Interviewer: The target is the ubiquitin-like modifier HUB1: MQLWIYKAAMIEIVCNDRLGKKVRVKCNPDDTIRDLKLLIAAQTGTKPEKIVLKKWYTVYKDHITLDDYEIHDGMNLEMYYQ

The starting antibody Fv, numbered sequentially along its heavy chain (HC) and light chain (LC), is: VH: QVQLVQSGAEVKKPGSSVKVSCKASGGSISVTPVSWVRQAPGQGLEWMGWIKKLLDKTNYAQKFQGRVIITADESSNTAYMELNSLKSEDTAVYYCAKLSQIPVRIGGEDDYEQGFIWGQGTMVTVSS VL: DIVLTQTPLSLPVSLGDQASISCRSSQSLLDSDGDNDLHWYLQKPGQSPKLLIYKASNRASGVPDRFSGSGSGTDFTLKISRVEAEDLGVYFCSQTDEDLRLTFGAGTKLELK

This is the structural model for those sequences.
């Protein structure tokens, strides 16, 4: 029995750019959108401040956590470069 | 899973005000829009307005402009709708609806789409 | 301002019948991504609306396959292939514009008879 089971397991998010490239990122639910952008930047060689993440009606703000945005394991996000 | 729990039924006199609460669990009340919709007995659904608390913005349907105030409190994860100068025709069930992630299955894989999750409704009766 | 017109307003059926409900929009509901932002809800007596179909044709999680949505642009249809007792209630079409304002059809009451 693991007593720290409340420390959430990592989730995997799929970030899709408009050219069809997928970036798969493992992260924690209590990470911020900024943290997610840092992880994406590390994998892609881009600058995190150039990354915009959105899902349909929502443009994700840097200081909000993935949990607060209801971002779940396996979820696909749209990714844009500015 | 996001859930919205609304405050209990109210009986009000004409000319008074009502403030209905909508508490969220499983997601933040402030990071996606919360709409308020009402339904008079035997009638259809009528959109009243929304709040985007993250942006400190509200948008009210013209019919309710000047009478409705929609607010949210991040610390309690609760949205509010206040309707002033009540009339008998304001008798209705008032719903909050939060833009949320709805689980779906696409191409054999689990995913999410945006959609509204509804509170249970609050009956407000305006009578003399 | 977008107006959604549902027909019929009342739809009496026997259990096992097919049912068909129309929703016509005063404006095209195709968004900039090519999705039709038209949704269908069922409201049973004393309950809040429950999502059945999103983006014109996609079933929400847990919705039986006897429900299907079709249409594009301005004309949309909800079909129930075999009506069951649990399907009785009021069906609403709804649209959400890109500014997240909501519009609802007047509703279609699916009832026995």
């Amino acid at each position: 029995m693991q007593l720290w089971i409340y420390k959430a397991a990592m989730i995997e998010i799929v970030c899709n750019d408009r050219l069809g490239k997928k970036v798969r990122v493992k992260c924690n639910p209590d990470d911020t959108i900024r943290d997610l952008k840092l992880l994406i930047a590390a994998q892609t060689g881009t600058k995190p401040e150039k990354i915009v993440l959105k899902k349909w009606y929502t443009v994700y703000k840097d200081h909000i956590t993935l949990d607060d945005y209801e971002i779940h394991d396996g979820m696909n996000l749209e990714m844009y470069y500015q | 899973q996001v859930q919205l729990v609304q405050s209990g039924a109210e009986v009000k006199k004409p000319g008074s005000s009502v403030k209905v609460s909508c508490k969220a669990s499983g997601g933040s009340i402030s990071v996606t829009p919360v709409s308020w919709v009402r339904q008079a007995p035997g009638q259809g659904l009528e959109w009243m307005g929304w709040i985007k608390k993250l942006l400190d913005k509200t948008n009210y349907a013209q019919k309710f402009q000047g009478r409705v105030i929609i607010t949210a409190d991040e610390s309690s994860n609760t949205a509010y709708m206040e309707l002033n100068s009540l009339k008998s025709e304001d008798t209705a069930v008032y719903y909050c609806a939060k833009l949320s992630q709805i689980p779906v299955r696409i191409g054999g894989e689990d995913d999410y789409e945006q959609g509204f999750i509804w509170g249970q409704g609050t009956m407000v009766t305006v009578s003399s | 301002d977008i107006v959604l017109t549902q027909t019929p307003l009342s739809l009496p059926v026997s259990l096992g019948d097919q049912a068909s409900i129309s929703c016509r929009s005063s404006q095209s509901l195709l968004d900039s991504d090519g999705d039709n932002d038209l949704h269908w809800y069922l409201q049973k007596p004393g309950q809040s609306p429950k999502l059945l179909i999103y983006k014109a044709s996609n079933r929400a999680s847990g919705v039986p396959d006897r429900f299907s949505g079709s249409g594009s642009g301005t004309d949309f249809t909800l079909k129930i292939s075999r009506v069951e007792a649990e399907d009785l209630g009021v069906y609403f079409c709804s649209q959400t514009d890109e500014d997240l304002r909501l519009t609802f059809g007047a509703g279609t009451k699916l009832e026995l008879k």

Designer: Every structure and effect described here is predicted by computation rather than measured.

Interviewer: Does HC S28A make the association with the target less stable?

Designer: No, predicted stability is about the same. Neither version has a reliable pose, so I cannot say what the hydroxyl in CDR-H1 touches. The start remains our reference.

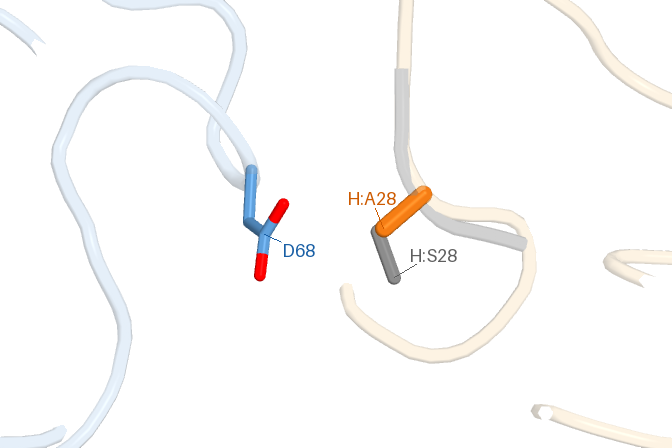
HC S28A is shown with target D68, with the old side chain gray, the new one orange and target residues blue. Each close-up shows one of several predicted models, with close polar atoms joined by dashes; the description keeps to bonds found in a majority of the models.

Interviewer: Would LC D33N hurt how the binder sticks?

Designer: No, it is expected to have no real effect. Removing this negative charge from CDR-L1 leaves the pose uncertain and the reference unchanged.

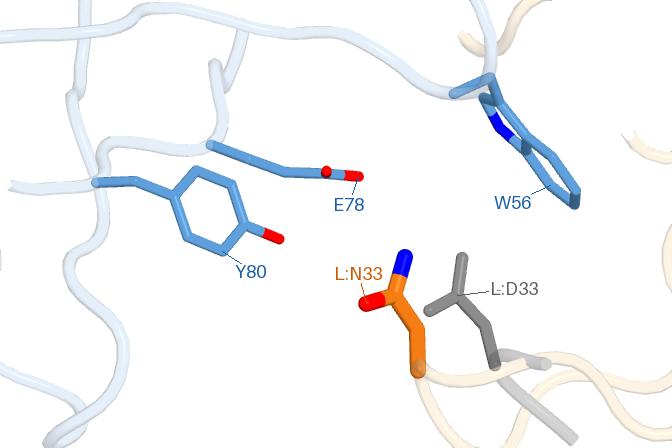
LC D33N is shown with target W56, E78 and Y80.

Interviewer: After HC Y112T, does binding go down?

Designer: Yes, predicted binding drops. The large ring in CDR-H3 may provide packing that threonine cannot, though there is no dependable pose to confirm that.

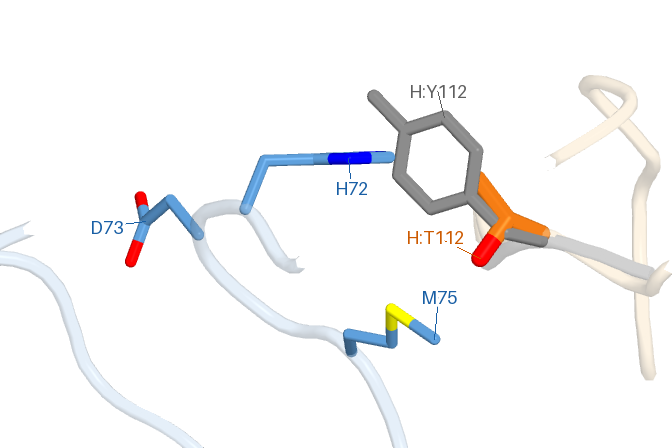
HC Y112T is shown with target H72, D73 and M75.

Interviewer: Does HC Q114I reduce affinity?

Designer: Yes, it reduces predicted affinity. Isoleucine replaces a flexible, hydrogen-bonding side chain in CDR-H3 with a branched hydrocarbon. With the pose unsettled, no contact explains the loss.

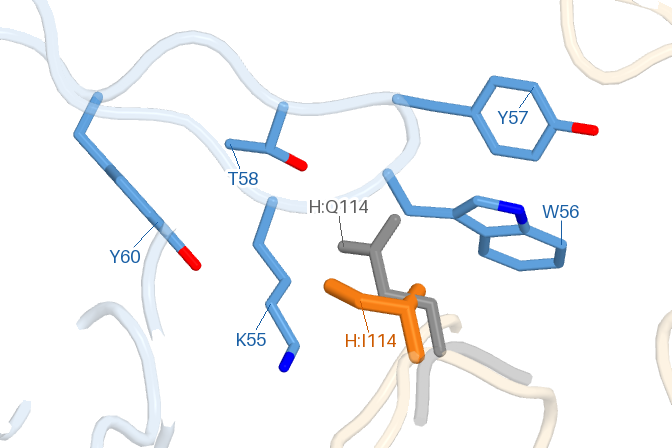
HC Q114I is shown with target K55, W56, Y57, T58 and Y60.

Interviewer: Does HC G26N destabilize the complex?

Designer: No, computed stability is similar. CDR-H1 seems to tolerate a side chain here, but the binder's placement stays unclear and glycine is retained.

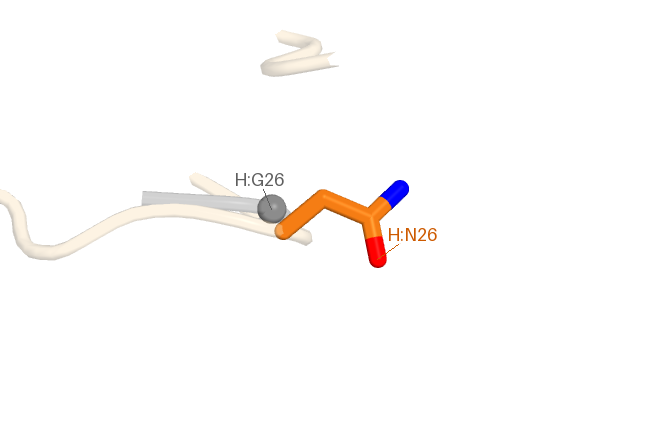
HC G26N is shown with no target residue near enough to draw.

Interviewer: Would HC Y112W hurt binding?

Designer: No real effect is predicted, so tyrosine stays. The pose is still uncertain, but tryptophan holding level where threonine falls suggests that this position prefers a large aromatic.

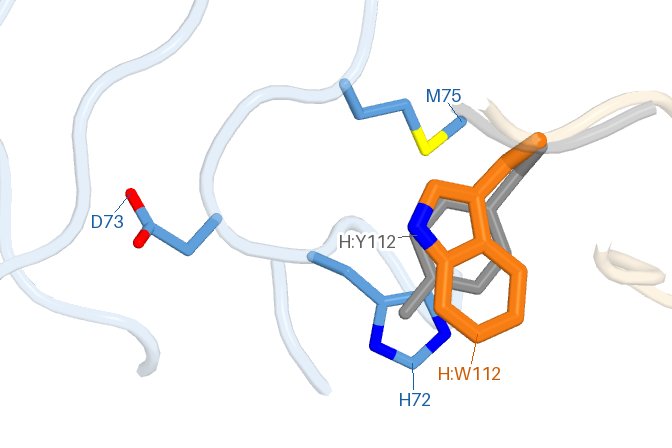
HC Y112W is shown with target H72, D73 and M75.

Interviewer: With HC V31W, does binding go down?

Designer: Yes, modelled binding falls. Tryptophan may be too bulky for this part of CDR-H1, although neither version is placed well enough to tell.

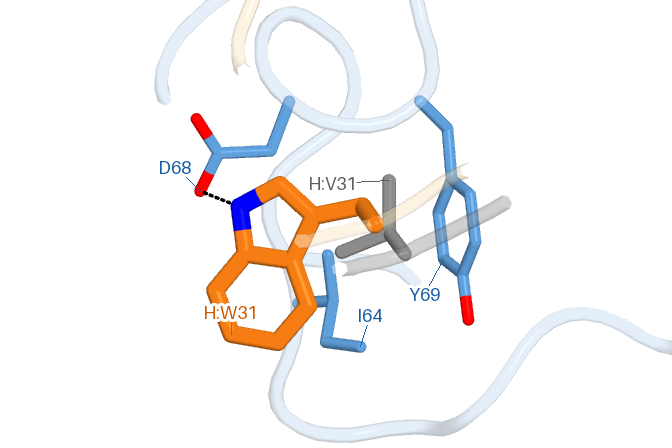
HC V31W is shown with target I64, D68 and Y69.

Interviewer: Does HC Q101T reduce affinity?

Designer: No, it raises predicted affinity, and this mutant becomes the reference. A credible pose now appears, with HC T101 in CDR-H3 resting against target E70, H72 and M75. It hydrogen-bonds to the backbone of target E70, and its own backbone also bonds to that residue. The short, branched threonine may help hold the loop close to the target.

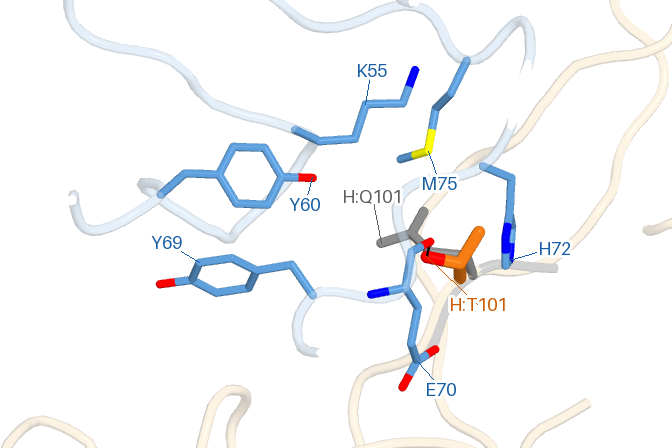
HC Q101T is shown with target K55, Y60, Y69, E70, H72 and M75.

Interviewer: Does LC D37N make the association less stable?

Designer: No, predicted stability is about level, and aspartate stays. This CDR-L1 residue stops packing against target Y57 but keeps its hydrogen bond there, suggesting that the bond does not need a charge.

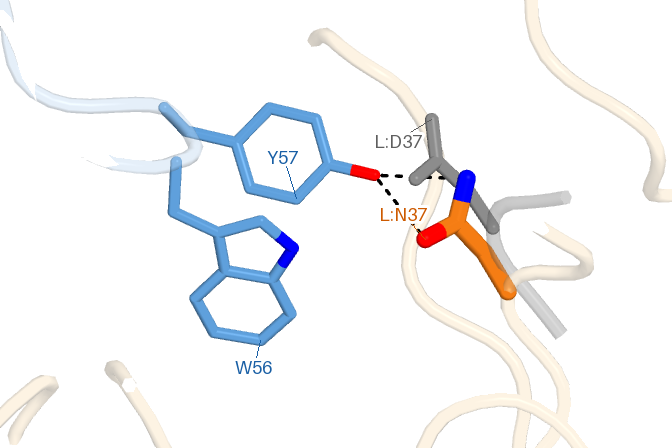
LC D37N is shown with target W56 and Y57.

Interviewer: Would HC T32L hurt how the binder sticks?

Designer: No, it is predicted to help greatly, and it joins the reference. Threonine in CDR-H1 only grazes target T58 and Y69, whereas leucine settles against Y69. Elsewhere, HC L55 gains contact with target K61, while HC V2 leaves target E70 and HC D111 loses its hydrogen bond to target N76. Better hydrophobic cover of the tyrosine plausibly outweighs those losses.

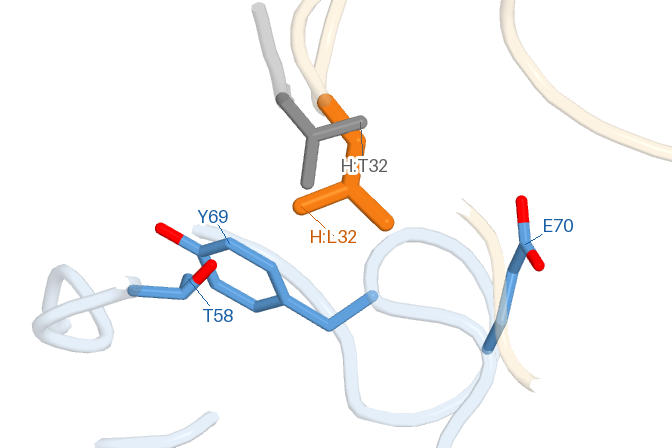
HC T32L is shown with target T58, Y69 and E70.

Interviewer: After LC T96W, does binding go down?

Designer: Yes, predicted binding declines. Threonine in CDR-L3 lies against target W56, while tryptophan lies against Y57 instead. HC E113 gains a hydrogen bond to target W56, but HC L99 loses its packing there. Target K55 also loses its salt bridge to HC E113 and its bond to the HC Y112 backbone. The larger ring seems to disturb its neighbors.

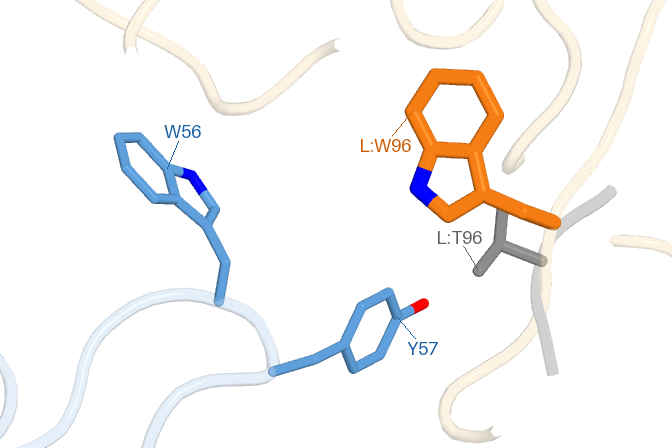
LC T96W is shown with target W56 and Y57.

Interviewer: Does HC L99V reduce affinity?

Designer: Yes, predicted affinity falls sharply. Leucine in CDR-H3 reaches target W56, whereas the shorter valine makes no consistent target contact. The hydrogen bond from LC D37 to target W56 also goes, as does the packing of HC V31 against target I64 and HC L54 against target K61. This position apparently needs reach as well as hydrophobicity.

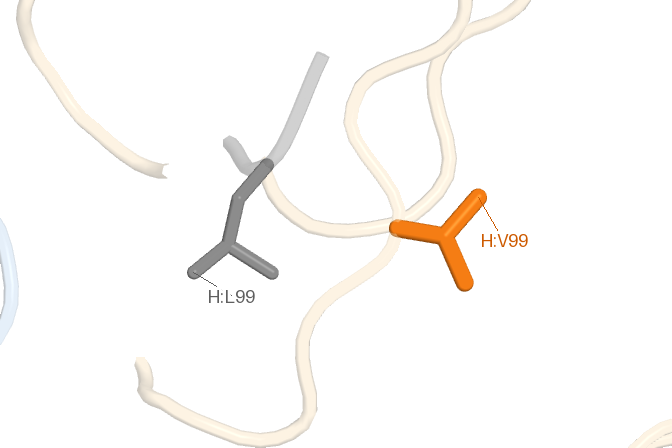
HC L99V is shown with the old binder overlaid on the new pose and no target residue near enough to draw.

Interviewer: Does HC K98Y destabilize the complex?

Designer: Yes, the modelled complex is far less stable. Lysine in CDR-H3 forms a salt bridge with target E70. Tyrosine hydrogen-bonds to that glutamate and packs against it, and HC L32 gains packing there too, but the charge pair is gone. HC L99 also leaves target W56, and LC D37 loses its hydrogen bonds to target W56 and Y57. Neutral contacts seem a poor substitute for the positive charge.

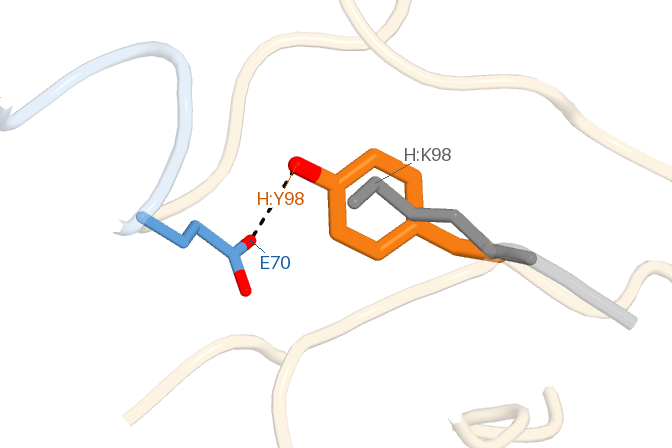
HC K98Y is shown with target E70.

Interviewer: Would HC L55D hurt binding?

Designer: No, it is predicted to help, and it is carried into the reference. Leucine in CDR-H2 simply leans on target K61, while aspartate forms a salt bridge with it. Matching the lysine's charge probably accounts for the gain.

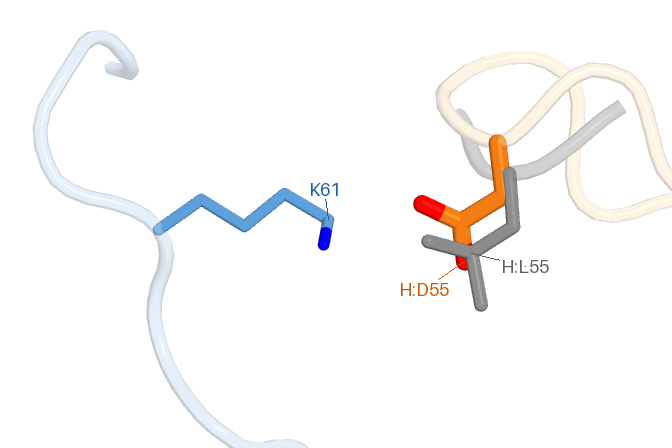
HC L55D is shown with target K61.

Interviewer: With HC D111N, does binding go down?

Designer: No, computed binding stays level, and aspartate is kept. In the current reference this CDR-H3 residue again hydrogen-bonds to target N76, whereas asparagine only brushes target G74 and N76. That bond appears to contribute little.

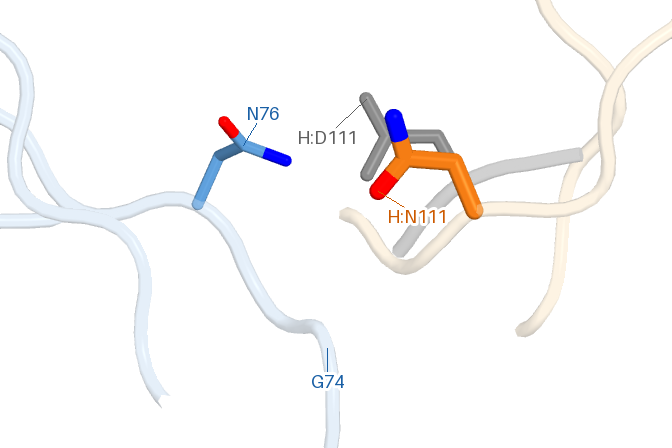
HC D111N is shown with target G74 and N76.

Interviewer: Does HC Q114W reduce affinity?

Designer: Yes, it greatly reduces predicted affinity. Glutamine fits against target K55 and W56 and hydrogen-bonds to T58. Tryptophan keeps that packing and adds target Y60, but bonds to the K55 backbone instead of T58. Other contacts shift too, with some gained and LC D37 no longer packing against target W56. Since isoleucine also does worse, I infer that a slender polar side chain suits this spot.

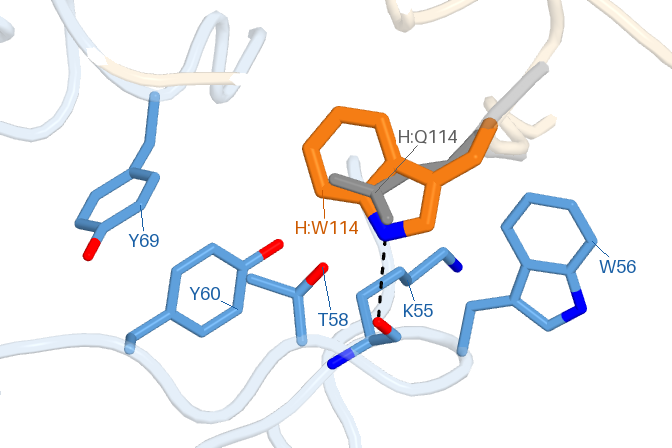
HC Q114W is shown with target K55, W56, T58, Y60 and Y69.

Interviewer: Does HC L32F make the association less stable?

Designer: Yes, it is predicted to be less stable. Leucine contacts target Y69, and phenylalanine extends to T58 and E70 as well. However, HC E113 trades its salt bridge with target K55 for contacts with W56, and HC Y112 and Q114 also lose their hold on target K55. Threonine seems too small or polar here, and phenylalanine large enough to unsettle CDR-H3.

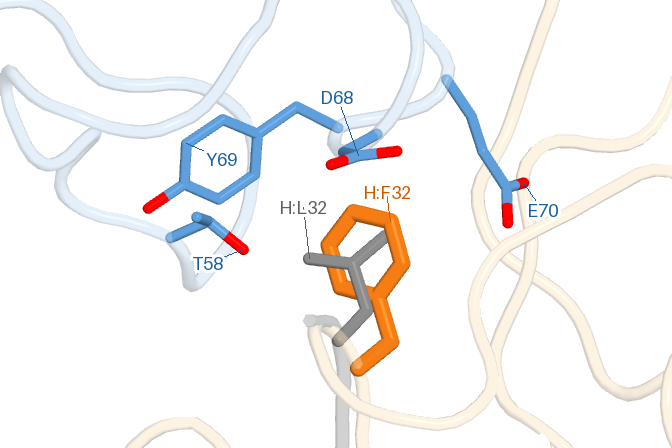
HC L32F is shown with target T58, D68, Y69 and E70.

Interviewer: Would HC D55R hurt how the binder sticks?

Designer: Yes, it is predicted to hurt badly. Arginine lies against target K61, putting like charges together where the salt bridge was. HC V31, HC L54 and LC D37 lose packing against target I64, K61 and W56, respectively. Aspartate ranks above leucine and arginine ranks far below aspartate, which fits a preference for negative charge.

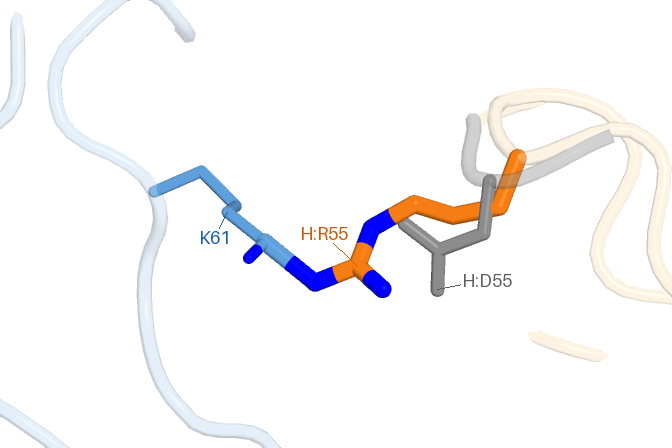
HC D55R is shown with target K61.

Interviewer: Which design ranks best overall?

Designer: HC T32L+L55D+Q101T, which has a confidently modelled interface and is predicted to bind far better than the start. Its sequence is: VH: QVQLVQSGAEVKKPGSSVKVSCKASGGSISVLPVSWVRQAPGQGLEWMGWIKKLDDKTNYAQKFQGRVIITADESSNTAYMELNSLKSEDTAVYYCAKLSTIPVRIGGEDDYEQGFIWGQGTMVTVSS VL: DIVLTQTPLSLPVSLGDQASISCRSSQSLLDSDGDNDLHWYLQKPGQSPKLLIYKASNRASGVPDRFSGSGSGTDFTLKISRVEAEDLGVYFCSQTDEDLRLTFGAGTKLELK

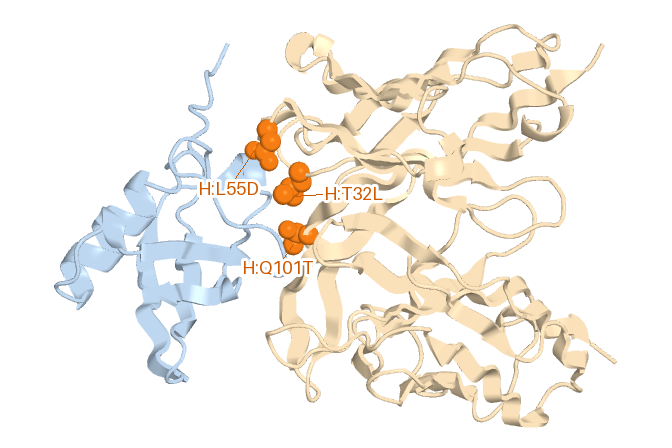
The whole final complex is shown with the target pale blue, the binder pale orange and the side chains that differ from the start as orange spheres.

Interviewer: What does this target want from a binder?

Designer: The predictions favor complementary charges: HC K98 for target E70, HC D55 for target K61 and, judging from contacts alone, HC E113 for target K55. They also favor modestly sized hydrogen-bonding residues, with HC S100 and T101 at target E70 and HC Q114 at target T58.

For packing, they favor medium aliphatic side chains. HC V31, L32 and L54 cover the patch around target I64 and Y69, and HC L99 reaches target W56. A large aromatic suits HC 112, beside target H72 and M75. LC D37 and T96 help surround target W56 and Y57, and asparagine serves about as well at LC 37.

The changes they disfavor are shortening HC L99 or Y112, replacing the charge of HC K98, placing a positive charge at HC 55 and making HC 114 hydrophobic. Large rings at HC 31, HC 32 and LC 96 also lower predicted binding, even where they touch more of the target.